User: The target is a bacterial HEPN domain-containing protein, and the binder is a nanobody.

Target sequence: MNDALHNLVREWIEKAESDWKIAWHDIQTDDPTPDMVCFHMQQCVEKYLKAFLVLHQLSFRRTHDIAELIEGCAEVDPEFNTLYQVEADSLSFYGVEIRYPSFIPKPSLADAQRCNQIAQAVRAFGIEKLRQGGMQI

Starting nanobody, numbered sequentially along the chain: EVQLVESGGGLVQAGGSLRLSCAASGFGGRPTLSGWYRQAPGKQRVVVASILPFESTAYPDSVKGRFTISRDNAKNTVYLQMNSLKPEDTAVYYCAKGYLGRDRLIPHWGQGTQVTVSS

Predicted complex (target, then binder):
């Protein structure tokens, strides 16, 4: 569309890619930090969904709720509802603070691998949708 | 209008086993942080098991090795398998699920189910 809009979308993508990069590299090491992997994979997914909303000039609240962001994107492109099939909305947990008494397990490597699989699917999906919307990425 | 309903409580002899169930209704089966808590008379409600959206679980030392939390996403149900029960396990057991409010998980609680372990 215009250069200012595309630059703003690109900023969101770059931040999402930074989250992807740090989490992807960490999970490949001999001693990963699974809780940080899950957090950054949630952040990656969140930022890709926000990038799509920005590209389509839609507002969104300050939120870590992946389901809310999917619903916003689906108003433009109903194919975003397919992200529920990979359980993308379950990532919301890893981006939020818990304020009630709980005994929270540390995420395992298997949990982090699941977060990575979800984020990989959403990232690929999000990149394709951003390209279809005119982004050169 | 989310409702969590616990079942499976009752009276059991020390050394016995019970399986508690927590079925959620009023919404779809979204993976969230889930847990089991218990409250003995005159005491505060404490956590006895928790499970992350995928597979990781945690237990305090007092029940570790005896209690197992699990989940069936298709039935939107969380379970607590309690083995080698002791009289000190006597309590009302509650399930809890975190639901996303704005930017935090907000707990929703069931009504509780009584577990009584006789010596």
């Amino acid at each position: 569309m215009n250069d200012a809009l595309h630059n703003l979308v690109r900023e969101w993508i770059e931040k999402a890619e930074s989250d992807w990069k740090i989490a992807w590299h960490d999970i490949q090491t001999d001693d990963p930090t699974p809780d940080m992997v899950c957090f950054h994979m949630q952040q990656c997914v969140e930022k890709y969904l926000k990038a799509f909303l920005v590209l389509h000039q839609l507002s969104f609240r300050r939120t870590h709720d992946i389901a809310e962001l999917i619903e916003g994107c689906a108003e433009v492109d109903p194919e975003f509802n397919t992200l529920y099939q990979v359980e993308a909305d379950s990532l919301s947990f890893y981006g939020v603070e818990i304020r009630y008494p709980s005994f929270i397990p540390k995420p395992s490597l298997a949990d982090a691998q699941r977060c990575n699989q979800i984020a990989q699917a959403v990232r690929a999906f999000g990149i394709e949708k951003l390209r279809q919307g005119g982004m050169q990425i | 209008e989310v409702q969590l309903v616990e079942s499976g409580g009752g009276l059991v002899q020390a050394g016995g086993s019970l399986r508690l169930s927590c079925a959620a209704s009023g919404f779809g089966g979204r993976p969230t942080l889930s847990g089991w808590y218990r409250q003995a008379p005159g005491k505060q409600r404490v956590v006895v098991a928790s499970i992350l959206p995928f597979e990781s679980t945690a237990y305090p030392d007092s029940v570790k090795g005896r209690f197992t939390i699990s989940r069936d996403n298709a039935k939107n149900t969380v379970y607590l398998q309690m083995n080698s029960l002791k009289p000190e396990d006597t309590a009302v057991y509650y399930c809890a699920k975190g639901y996303l409010g704005r930017d935090r998980l907000i707990p929703h609680w069931g009504q509780g189910t009584q577990v009584t372990v006789s010596s």

Model: All structures and changes in binding discussed here are computed predictions, with no laboratory measurement behind them.

User: What does L33I do in the nanobody's CDR1?

Model: The modelled interaction gets stronger, so this mutant becomes the reference. L33 rests against target F93, while isoleucine also reaches target I104, suggesting that its branching suits this hydrophobic patch. Elsewhere, binder P31 gains packing on target D89 and F93, although binder R30 loses its salt bridge to D89.

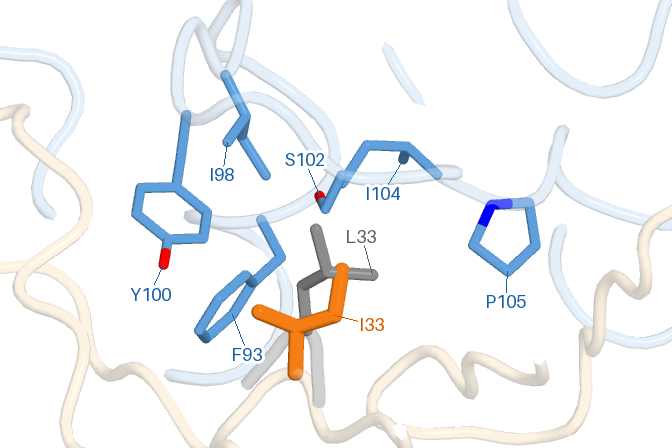
L33I near target F93 and I104, with the old side chain gray, the new one orange and target residues blue. In every panel, a dashed line is a polar contact in that particular model; the text goes by what most predictions agree on, which may be fewer bonds.

User: What about P31T in the same loop?

Model: It is a far poorer predicted binder. Proline sits against target D89, S90 and F93, whereas threonine only grazes the first two. The ring probably supplies both a packing surface and a restraint on the loop's shape.

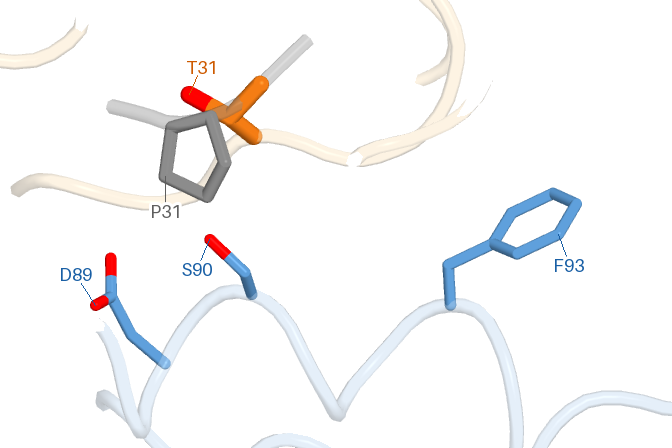
P31T beside target D89, S90 and F93.

User: How does T32F/A58V/R102E fare?

Model: The modelled interaction gets much weaker. In the reference, binder T32 brushes target F93, binder A58 lies against target P105, and binder R102 is near the similarly charged target R61. Glutamate might seem a better neighbour for R61, but the mutant cannot be placed reliably, so no contacts explain the loss or single out a mutation.

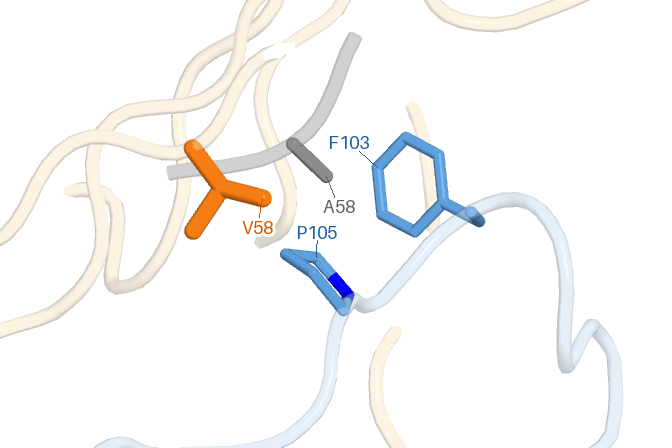
A58V with target F103 and P105.

User: And F54Q/S56Q/A58E, all in CDR2?

Model: This is a much poorer predicted binder, with no dependable placement. Binder F54 normally packs against target S90, Y94, D111, R114 and I118, binder S56 hydrogen-bonds to target K106, S108 and D111, and binder A58 meets target P105. Long polar side chains may fit these sites badly, though their separate effects are unknown.

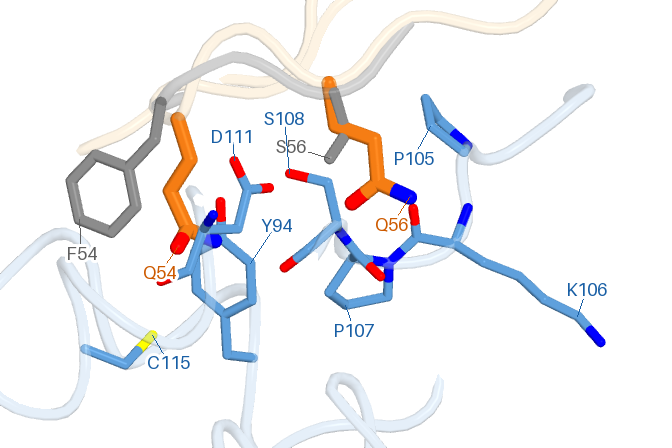
F54Q and S56Q laid onto the reference pose, near target Y94, S108 and D111.

User: What happens with S56L alone?

Model: Predicted binding weakens sharply, and the nanobody's position becomes uncertain. Leucine lacks the hydroxyl that serine offers to target S108, D111 and the backbone of K106. It is also considerably larger, so crowding against this polar stretch is a plausible cause.

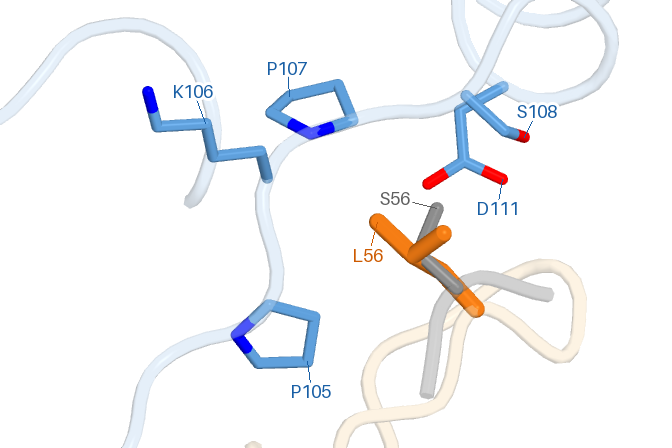
S56L overlaid on the reference pose beside target K106, S108 and D111.

User: And F54P alone?

Model: The modelled interaction is far weaker, and no trustworthy complex emerges. Proline probably cannot cover the surface that phenylalanine spans between target Y94, R114 and I118, and it may also distort the CDR2 backbone.

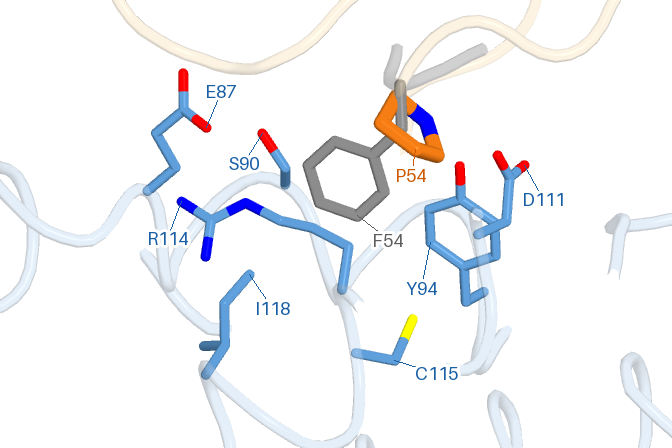
F54P superimposed on the reference pose among target Y94, R114 and I118.

User: Moving to CDR3, what does D103N do?

Model: It makes a poorer predicted binder. Asparagine keeps aspartate's hydrogen bonds to target T63 and the backbone of H64, but loses the salt bridge to target R61. Since the two side chains are so alike in shape, the missing charge is the likely reason.

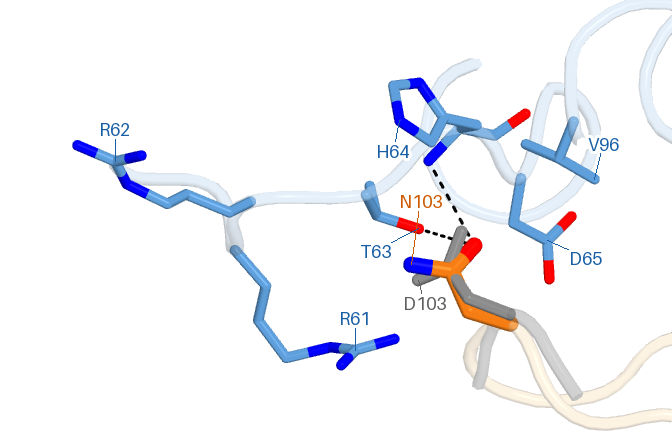
D103N facing target R61, T63 and H64.

User: How about P107E in that loop?

Model: Predicted binding is essentially unchanged, and the reference keeps its proline. Neither side chain makes a lasting contact with the target, which may be why the swap is tolerated.

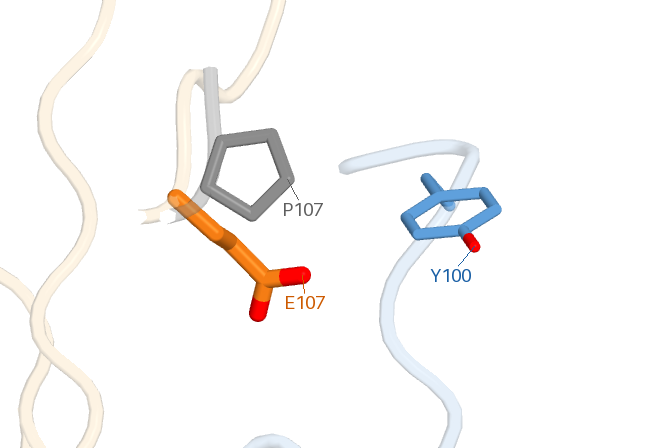
P107E shown with target Y100.

User: What comes of I33L/F54W/T57S?

Model: A large weakening of the modelled interaction. Tryptophan keeps phenylalanine's partners, adds target C115 and hydrogen-bonds to target E87. However, the backbones of binder E55 and S56 lose their hydrogen bonds to target D111, and binder L33 only skims target F93, I104 and P105. Binder position 57 stays marginal. The larger ring may displace CDR2, but this mutant does not isolate its effect.

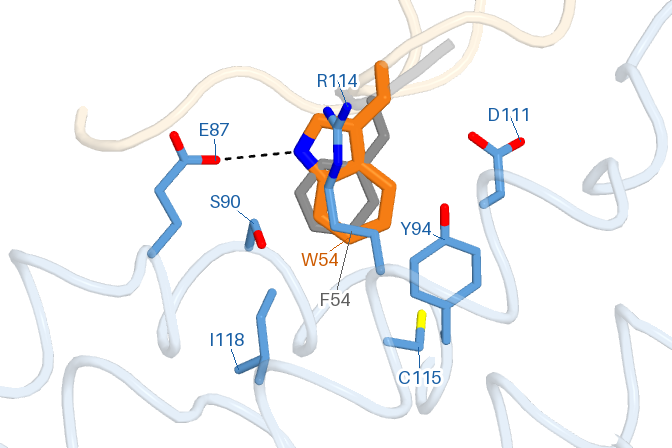
F54W surrounded by target E87, Y94, D111 and C115.

User: What does T32W do in CDR1?

Model: The mutant is a poorer predicted binder. Both threonine and tryptophan make only glancing contact with target F93, so the contacts do not explain the decline.

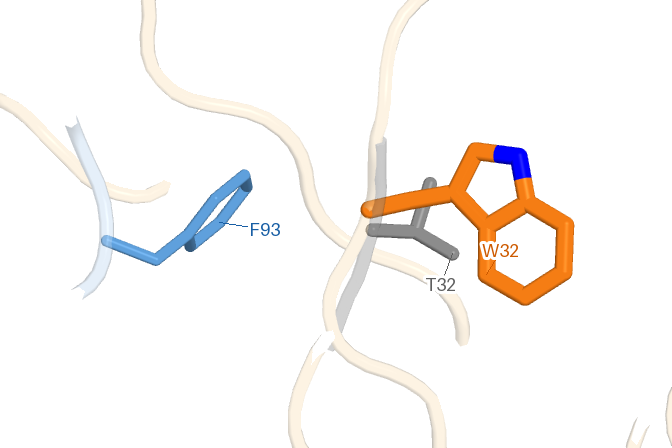
T32W next to target F93.

User: And S50V/L105Y?

Model: The modelled interaction gets weaker, and the nanobody shifts. In CDR2, valine meets target I104 but gives up serine's hydrogen bond to the backbone of target F103. In CDR3, tyrosine finds no stable partner where leucine lay against target Y100. Binder P31 also loses its packing. Either mutation could be responsible.

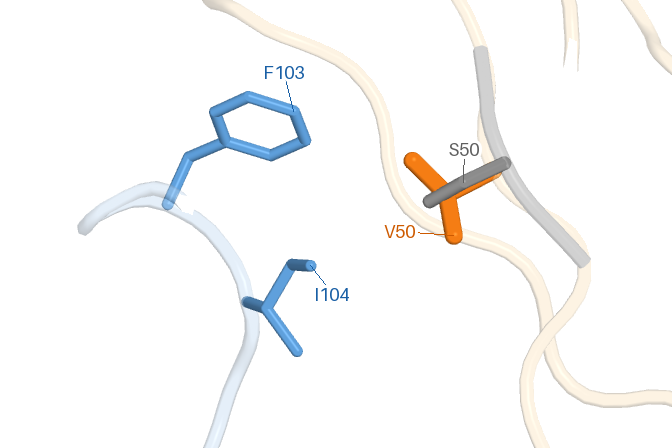
S50V near target F103 and I104, with the old binder laid onto the new pose.

User: What about F54W/Y99F/L105W?

Model: It is a far poorer predicted binder, without a reliable structure to inspect. The mutations enlarge binder F54, which lies against target Y94 and its neighbours, and binder L105, which meets target Y100. Binder Y99 has only a faint contact with target F93. Excess bulk is possible, but no single mutation can be blamed.

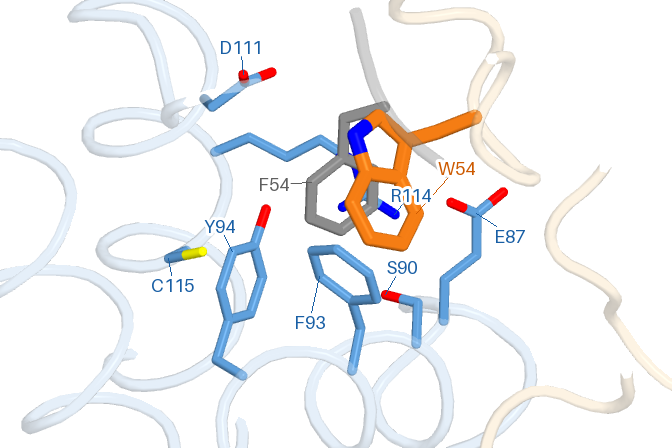
F54W with target S90, F93, Y94 and R114.

User: What if the charge is reversed with D103K?

Model: Predicted binding gets weaker. Lysine holds no steady contact, so the salt bridge to target R61 and the hydrogen bonds to target T63 and H64 all disappear. Together with D103N, this suggests that the site prefers a short acidic side chain.

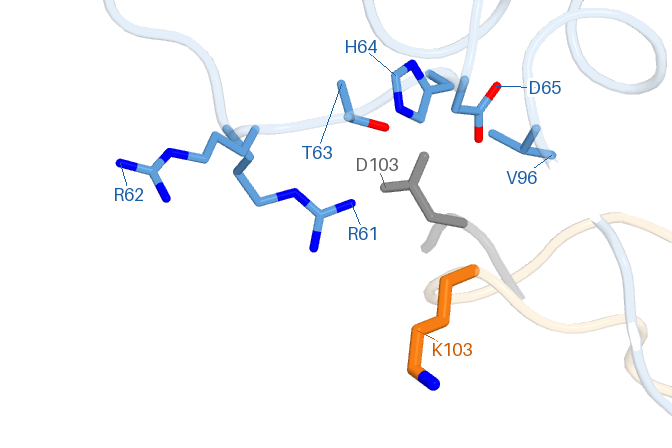
D103K opposite target R61, T63 and H64.

User: How does P53V/L100I compare?

Model: It is a better predicted binder, and both mutations join L33I in the reference. In CDR2, valine retains proline's contact with target F93 and extends to target S90 and Y94. In CDR3, isoleucine meets the same target residues as leucine: S92, F93 and V96. Some packing is lost elsewhere, including binder P31 on target F93. Valine's broader coverage could explain the gain, though neither mutation appears alone.

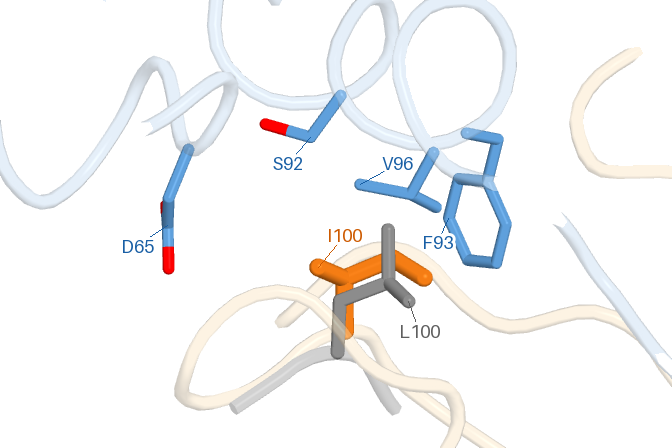
L100I against target S92, F93 and V96.

User: What is the effect of L52G/S56G/G101K?

Model: The modelled interaction strengthens, making this the new reference. Binder G52 gives up leucine's packing on target I104 and P105. Binder G56 loses serine's side-chain hydrogen bonds but bonds to target D111 through its backbone. Binder K101, like the glycine before it, hardly reaches target D65.

Nearby, binder R102 gains packing on target R61 and a backbone hydrogen bond to target D65, while binder D103 settles against target V96. Smaller CDR2 residues may let the loops seat differently, although the credit cannot be divided. The hydroxyl at binder position 56 is dispensable in this setting, consistent with bulk being the trouble in S56L.

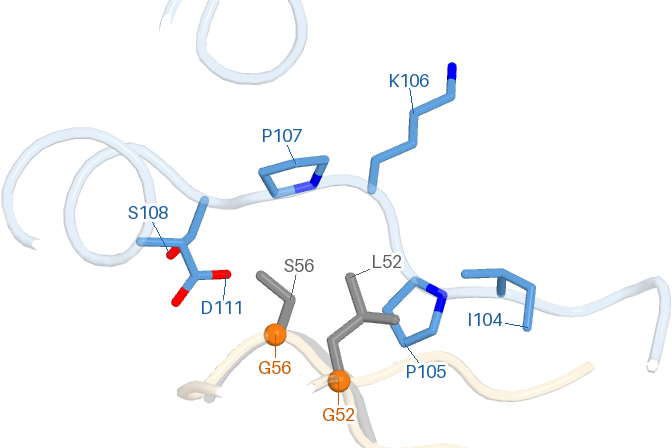
S56G and L52G alongside target I104, P105, S108 and D111.

User: What does F54V do in this background?

Model: It gives a much poorer predicted binder. Valine contacts target A110, D111 and R114, but no longer reaches target S90, Y94 or I118. Binder V53 also comes away from target S90. Hydrophobic character alone seems insufficient without the reach of the phenyl ring.

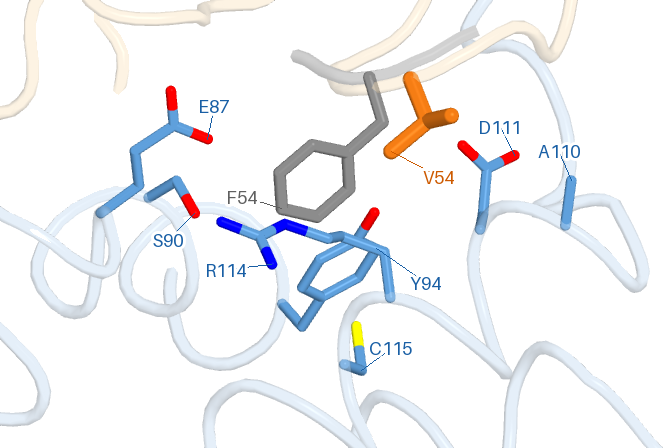
F54V amid target Y94, A110, D111 and R114.

User: And P31I/I100L/D103N?

Model: The modelled interaction becomes far weaker, and the nanobody moves on the target. Binder I31 trades target D89 for F93, binder L100 loses target F93, and binder N103 keeps neither aspartate's salt bridge nor its hydrogen bonds. Binder V47 and S50 also lose their hold on target F103. The earlier single mutants make binder positions 31 and 103 plausible contributors, but their shares here are unresolved.

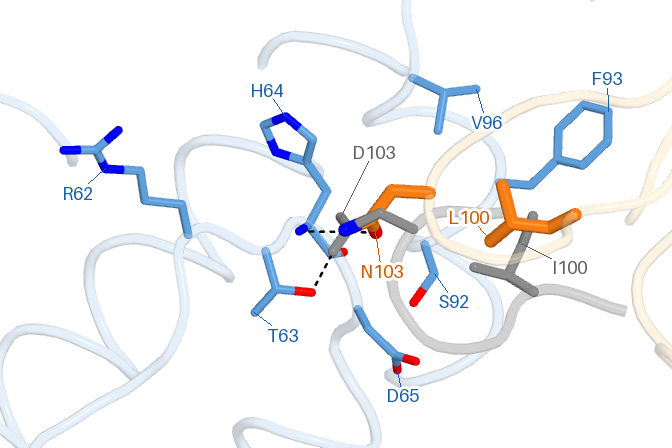
D103N and I100L with target T63, H64, F93 and V96.

User: Which design comes out best overall?

Model: The one carrying L33I/L52G/P53V/S56G/L100I/G101K. It is a far better predicted binder than the starting nanobody, and its interface is modelled with confidence.

Its sequence is: EVQLVESGGGLVQAGGSLRLSCAASGFGGRPTISGWYRQAPGKQRVVVASIGVFEGTAYPDSVKGRFTISRDNAKNTVYLQMNSLKPEDTAVYYCAKGYIKRDRLIPHWGQGTQVTVSS

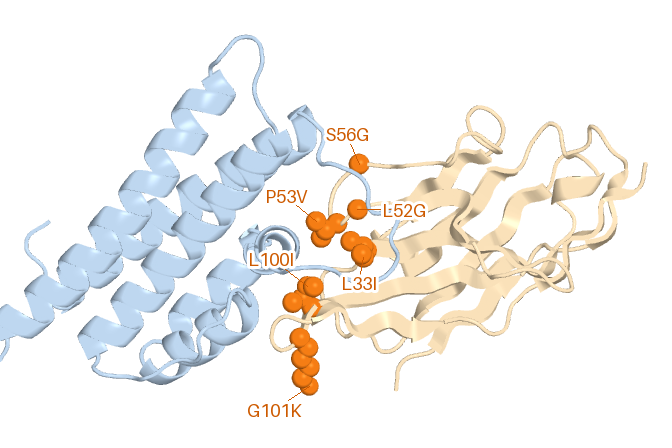
The whole final complex, with the target pale blue, the binder pale orange and side chains that differ from the start as orange spheres.

User: What does this target want from a binder?

Model: The predictions favor compact hydrophobic side chains around target F93, supplied by binder I33, V53 and I100, with binder P31 against target D89 and S90. At binder position 54 they favor phenylalanine, spanning target S90, Y94, D111, R114 and I118. Binder Y37, V47, A58 and P60 cover the target loop around P101, F103 and P105, and binder L105 meets target I98 and Y100.

For polar contacts, they favor aspartate at binder position 103, facing target R61, T63 and H64, and a small residue at binder position 56, where the CDR2 backbone bonds to target D111. The best design also keeps binder S50 bonded to the backbone of target F103.

In the binder, the predictions argue against leucine at 56, tryptophan at 32, threonine at 31, proline or valine at 54, and removing or reversing the charge at 103. Tryptophan at 54 and aromatics at 105 also look unfavorable, though that evidence comes only from combined mutations.